# Mutating a minibinder against PqqD

The target was coenzyme PQQ synthesis protein D (PqqD).

Target sequence: MTENPGKPIYVRANVQGSMLGDEIVFFDERAGKYFATGSVGADIWNLLVDPMDIDGICAALMEAYEVDHETCYGQVIHFLKKMEEANLIVLRSTV

Starting minibinder sequence: MEEEKEILELQLEWLLEAIENLDFEYDPTYPFKKFFEKMKKKKGKTIKIKFNKDGKYEVNFKIFENKKEIIKFFKRMYKKLKKKLKKLQ

Modelled complex:
Amino acid sequence: MTENPGKPIYVRANVQGSMLGDEIVFFDERAGKYFATGSVGADIWNLLVDPMDIDGICAALMEAYEVDHETCYGQVIHFLKKMEEANLIVLRSTV
Amino acid sequence: MEEEKEILELQLEWLLEAIENLDFEYDPTYPFKKFFEKMKKKKGKTIKIKFNKDGKYEVNFKIFENKKEIIKFFKRMYKKLKKKLKKLQ
């Protein structure tokens, strides 16, 4: 078992999101663009009301969904990268 | 249940306003800001993740490039939420 020192903490940027049922839509006033994600992405966004690392996000999702560990980590990492590229989240380093 | 119905009704009303505003070239931020103010208190609360009802695990992310795309999305969401509201009645 290994610890992964310095794994990033994901933090919401200052962007407005609004729930629509179990999905979420974002509007970035600077870019004049709308973004959306489905129910799993909305769950991730809701988890990030508090800063969280990948292990915390995946643990919560695996508790709620029938998904294996490898699929969860892969899809969450990919999703978070897209969110960061869209300036919806930022990464903070741990010690 | 009663709070969930009220939220759905507000979301449906917002979706209609958003579709109308975007279709008539109104300020695209207006319906979003109005809806956000009504939901501010709820945004500040921890939202529990509900167990996925159908077990479908699919993570997606969509960037809308034009007005047509976002209107299509809002119309799809309107239909979905209307069905959900009907189930709660």

Every structure and binding outcome described here was computed rather than measured.

1. The first mutant combined E58D and F74H. In the parent, the starting binder, loop residue Glu58 grazed target Val40, while Phe74 in helix 3 brushed target Leu20, Val25 and Tyr34. As long as both mutations were included, the binder was predicted to fall far short of the parent. The complex could not be modelled reliably, and such light original contacts did not explain the loss.

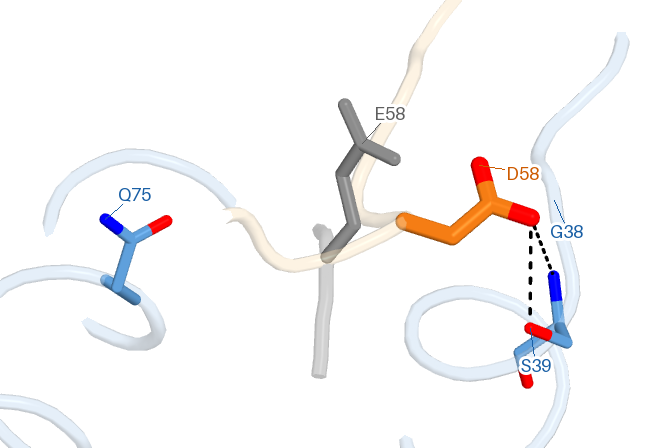
E58D with target Gly38, Ser39 and Gln75, showing the old side chain in gray, the new one in orange and the target's residues in blue. Only one of the repeated predictions is pictured each time, with dashes for its possible hydrogen bonds; the text follows the consensus of the predictions, so the two can differ.

2. Q11H and F36T changed binder helices 1 and 2. Gln11 had hydrogen-bonded to the target backbone at Met19 and Gly21 and rested against Leu20, while Phe36 lay against target Gln16. After these mutations, the binder likely bound far more loosely, according to the prediction. Its new contacts were uncertain. Threonine may have covered less surface than the aromatic ring, but neither mutation could be singled out.

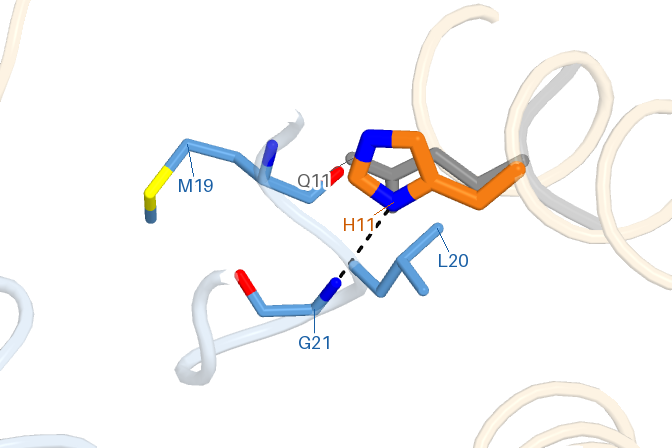
Q11H with target Met19, Leu20 and Gly21.

3. K33L replaced a helix 2 lysine that formed a salt bridge with target Glu29. Y57A trimmed a loop tyrosine nestled among target Val40, Tyr65, Val67, Cys72 and Gln75. When both were applied, contact with the target was expected to weaken sharply. No dependable structure emerged, but leucine cannot form a salt bridge and alanine cannot fill a ring's space, so either loss could have mattered.

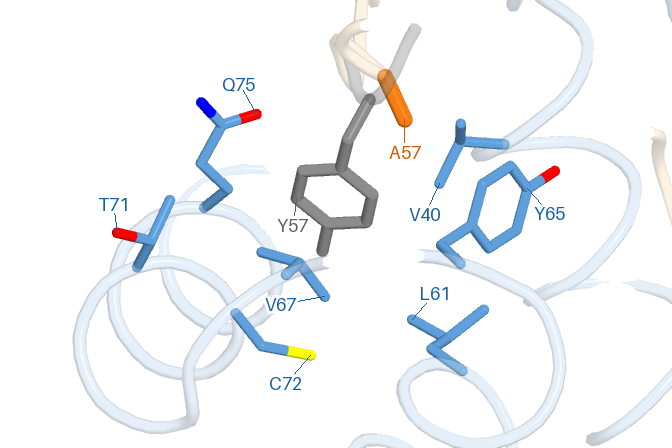
Y57A with target Val40, Tyr65, Val67, Cys72 and Gln75.

4. F36Y added a hydroxyl to the ring beside target Gln16, and I49M altered a loop residue touching target Asp43 and Leu47. In summary, the pair was a predicted setback. The binder's placement was unclear, leaving no contacts to explain the cost of two fairly conservative changes.

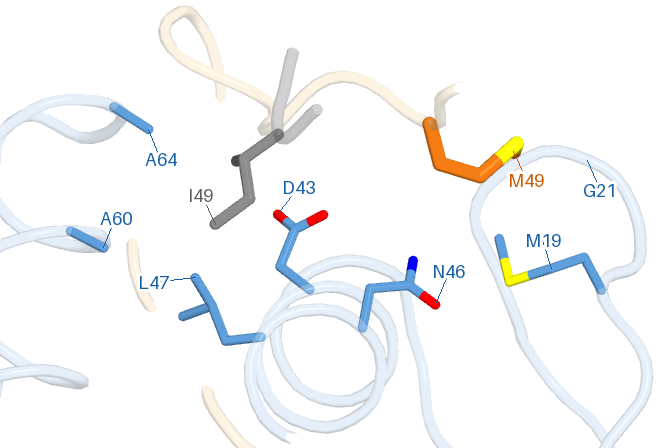
I49M, laid onto the parent's pose, with target Asp43, Asn46 and Leu47.

5. F61Y and E65D flanked the binder's short strand. Phe61 had sat among target Phe35, Phe79, Lys82, Met83, Ala86 and Leu88, whereas Glu65 only skimmed target Lys33. On its own, this mutant was predicted to bind less tightly than the parent. Its geometry was unresolved, though burying a hydroxyl in that largely hydrophobic pocket could have been costly.

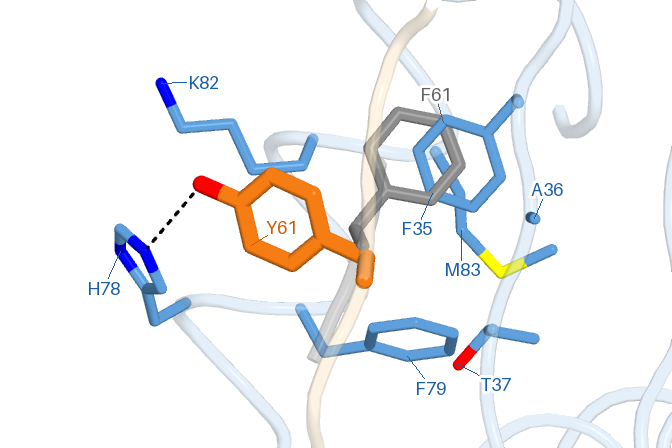
F61Y with target Phe35, Phe79, Lys82 and Met83.

6. V59K changed a loop valine lying against target Val40, Gln75 and Phe79. M77L changed a helix 3 methionine that met target Leu20 and Glu23. The prediction flagged the pair as probably much looser than the parent. There was no trustworthy model of the new contacts. A charge in the valine's mostly nonpolar surroundings was a plausible cause, though branched leucine may also have fitted poorly.

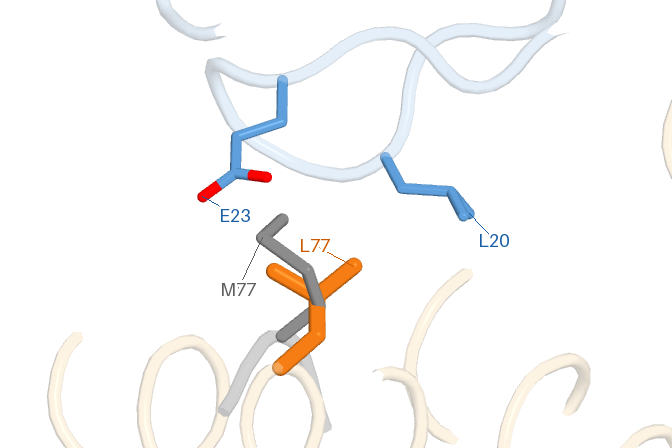
M77L with target Leu20 and Glu23.

7. Q11H returned, again beside target Met19 through Gly21, this time with N60S. The binder's loop residue Asn60 had hydrogen-bonded through its backbone to target Thr37 and also bonded to the backbone of target Gly38. With both included, the binder was expected to underperform the parent badly. It could not be placed with confidence. Serine may have been too short to replace asparagine, but its effect was not isolated.

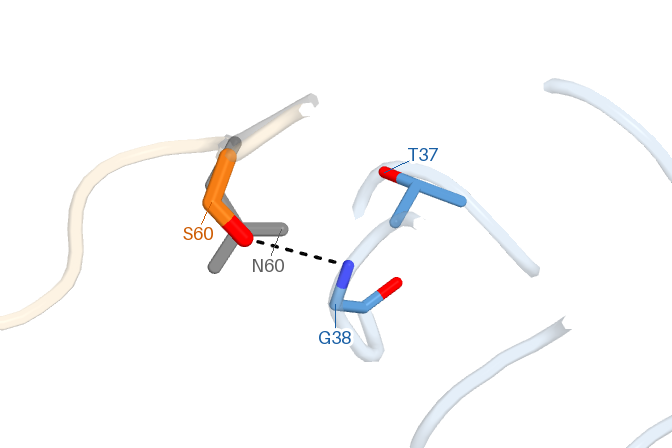
N60S with target Thr37 and Gly38.

8. E65S removed a negative charge at the fringe of target Lys33, and M77K put a positive one where methionine had touched target Leu20 and Glu23. After these mutations, predicted binding was much looser. Whether the new lysine reached target Glu23 could not be determined. Its charge may have suited neighbouring Leu20 less well than the nonpolar methionine did.

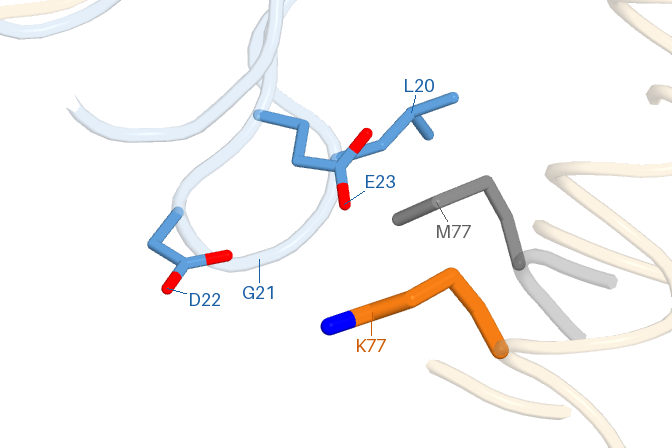
M77K, laid onto the parent's pose, with target Leu20, Gly21, Asp22 and Glu23.

9. F64I changed a strand residue that shared a backbone hydrogen bond with target Tyr34 and lay across Tyr34, Phe35 and Ala36. F74N replaced the ring that lightly met target Leu20, Val25 and Tyr34. When both were applied, the interaction was predicted to weaken. The new interface remained uncertain. Isoleucine's branch close to the backbone may have fitted awkwardly, or polar asparagine may have unsettled helix 3.

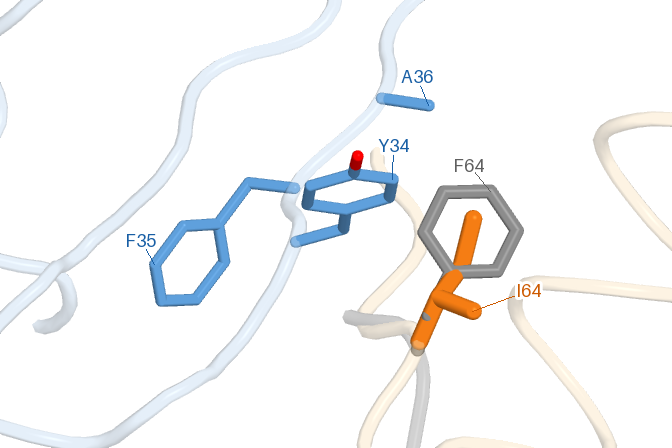
F64I with target Tyr34, Phe35 and Ala36.

10. F61Y, in the pocket around target Phe35 and Phe79, was next paired with K62M. The binder's strand residue Lys62 had bonded backbone to backbone with target Ala36. The computed verdict was a large setback, with no reliable bound structure. Both mutants carrying Tyr61 had now lost ground, consistent with an unwelcome hydroxyl, although neither tested it alone.

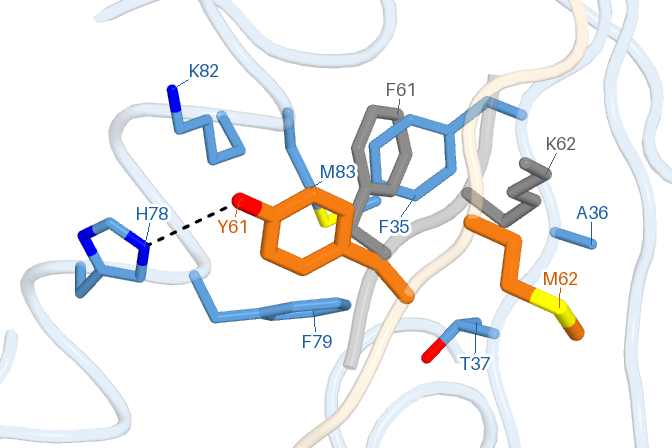
F61Y and K62M with target Phe35, Ala36, Phe79, Lys82 and Met83.

11. N52D altered a loop residue just within reach of target Ala64. Y57G removed the side chain that contacted target Val40, Tyr65, Val67, Cys72 and Gln75. Taken by itself, this mutant was expected to hold the target less tightly than the parent. Its contacts could not be assigned, but glycine presumably left that patch uncovered and made the loop floppier.

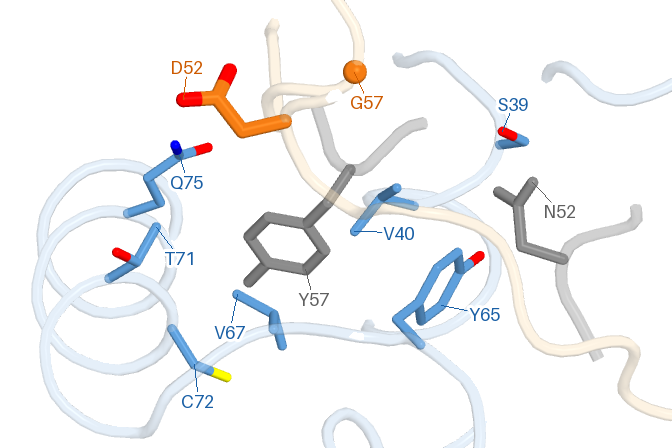
Y57G and N52D with target Val40, Tyr65, Val67, Cys72 and Gln75.

12. L15M changed a helix 1 leucine resting on target Leu20, and N60G replaced the asparagine bonded to target Thr37 and Gly38. The calculation flagged this mutant as probably far looser than the parent and gave no clear placement. As with N60S, losing the amide side chain may have hurt, though the accompanying mutation could have contributed.

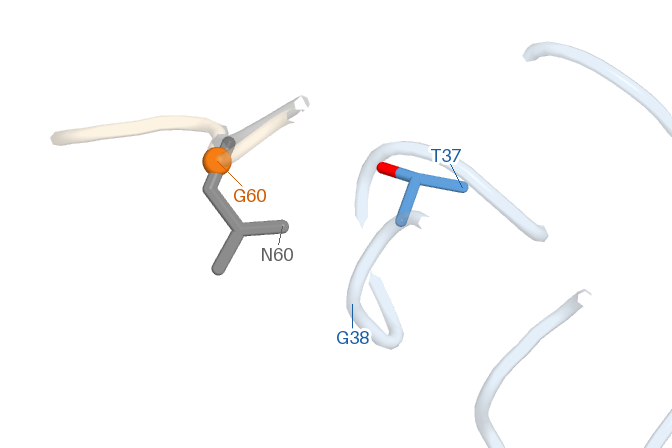
N60G with target Thr37 and Gly38.

13. F36L replaced the ring against target Gln16, while K56R changed a loop residue in faint contact with target Val40 and Tyr65. As long as it carried both, the binder was predicted to trail the parent. The bound arrangement was again doubtful. Every replacement of Phe36 had come in a losing pair, which suggested a preference for phenylalanine without proving one.

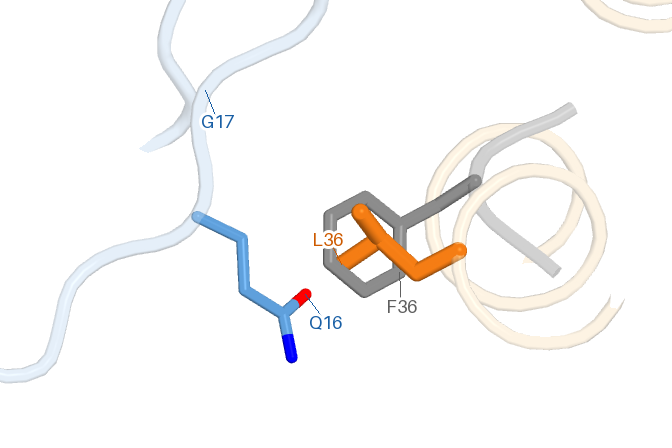
F36L with target Gln16 and Gly17.

14. F61L and F64L exchanged two binder rings for leucines. Phe61 had occupied the pocket of target Phe35, Phe79, Lys82, Met83, Ala86 and Leu88, and Phe64 had spanned target Tyr34 through Ala36. After these mutations, the binder was predicted to bind far more tightly, and it became the parent. Leu61 kept the pocket contacts except Ala86. Leu64 kept its backbone bond and contact with target Tyr34 but let go of Phe35 and Ala36. Elsewhere, binder Pro28 reached target Gly32, binder Phe32 reached target Tyr34, and binder Phe73 lost target Val25. Binder Asn60 traded its hydrogen bond to target Gly38 for one to Lys82. Smaller, still hydrophobic side chains may have let the interface settle better, though neither mutation could take the credit alone.

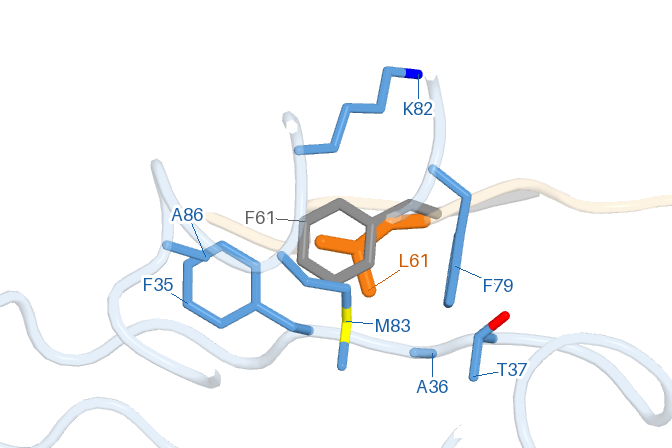
F61L with target Phe35, Phe79, Lys82, Met83 and Ala86.

15. I49L and K62W were made on this new parent. Ile49 had touched target Asp43 and Leu47, and Lys62 had paired its backbone with target Ala36. When both were applied, binding was expected to weaken greatly. No convincing complex was found. Bulky tryptophan might have crowded the paired strands, although the reshaped side chain at position 49 could not be ruled out.

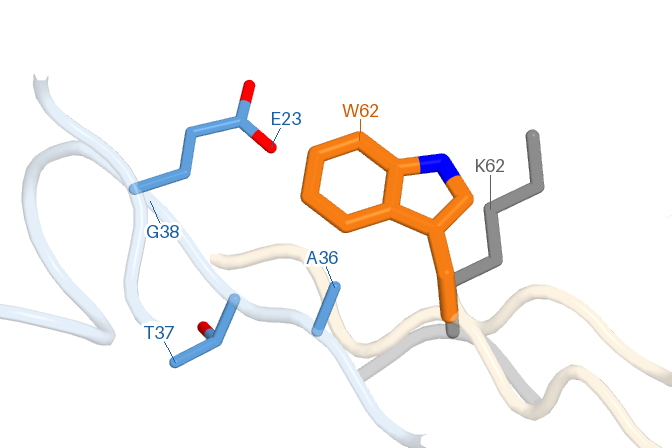
K62W with target Glu23, Ala36, Thr37 and Gly38.

16. Q11H and F73Y were also made on the parent carrying F61L and F64L. Gln11 had bonded to the target backbone at Met19 and Gly21 and touched Leu20, while Phe73 in helix 3 leaned on target Ala36. In summary, this was a predicted improvement, and both mutations were kept. His11 preserved glutamine's contacts. Tyr73 retained target Ala36, reached Val25 and hydrogen-bonded to Glu23. Binder Phe51 also picked up target Asp22, while binder Leu81 lost target Leu20. A hydroxyl with an acidic partner plausibly helped, though it was not tested alone. Q11H's presence here suggested that its earlier losses reflected its companions or the older parent.

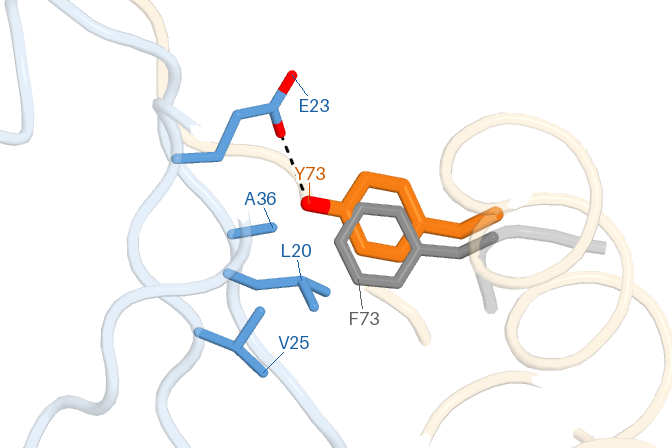
F73Y with target Leu20, Glu23, Val25 and Ala36.

The best design carried Q11H, F61L, F64L and F73Y. Its interface was modelled with confidence, and it was predicted to bind far better than the starting binder.

Final sequence: MEEEKEILELHLEWLLEAIENLDFEYDPTYPFKKFFEKMKKKKGKTIKIKFNKDGKYEVNLKILENKKEIIKYFKRMYKKLKKKLKKLQ

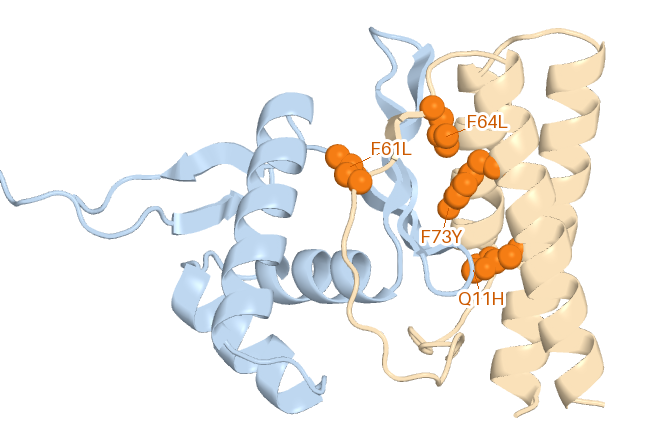
The whole final complex, with the target in pale blue, the binder in pale orange and side chains that differ from the start as orange spheres.

Against PqqD, the predictions favored a short binder strand whose positions 62 and 64 paired with the backbone of target Ala36 and Tyr34. Leucines at binder positions 61 and 64 together did better than phenylalanines, with the first filling the pocket around target Phe35 and Phe79. Nearby, the best binder kept an aromatic ring at 57 and a small nonpolar residue at 59 against target Val40, plus a hydrogen-bonding asparagine at 60.

Around target Met19 through Glu23, the favored binder offered hydrogen-bonding side chains at 11 and 73, hydrophobic ones at 14, 15 and 77, and a positive charge at 80. Its helix 2 held Lys33 against target Glu29 and Phe36 against target Gln16.

Because mutations always came in pairs, the warnings were tentative. The predictions argued against stripping the binder's ring at 57, placing lysine at 59 or 77, shortening Asn60, adding a hydroxyl at 61, making 74 polar, or replacing Phe36 or Lys62.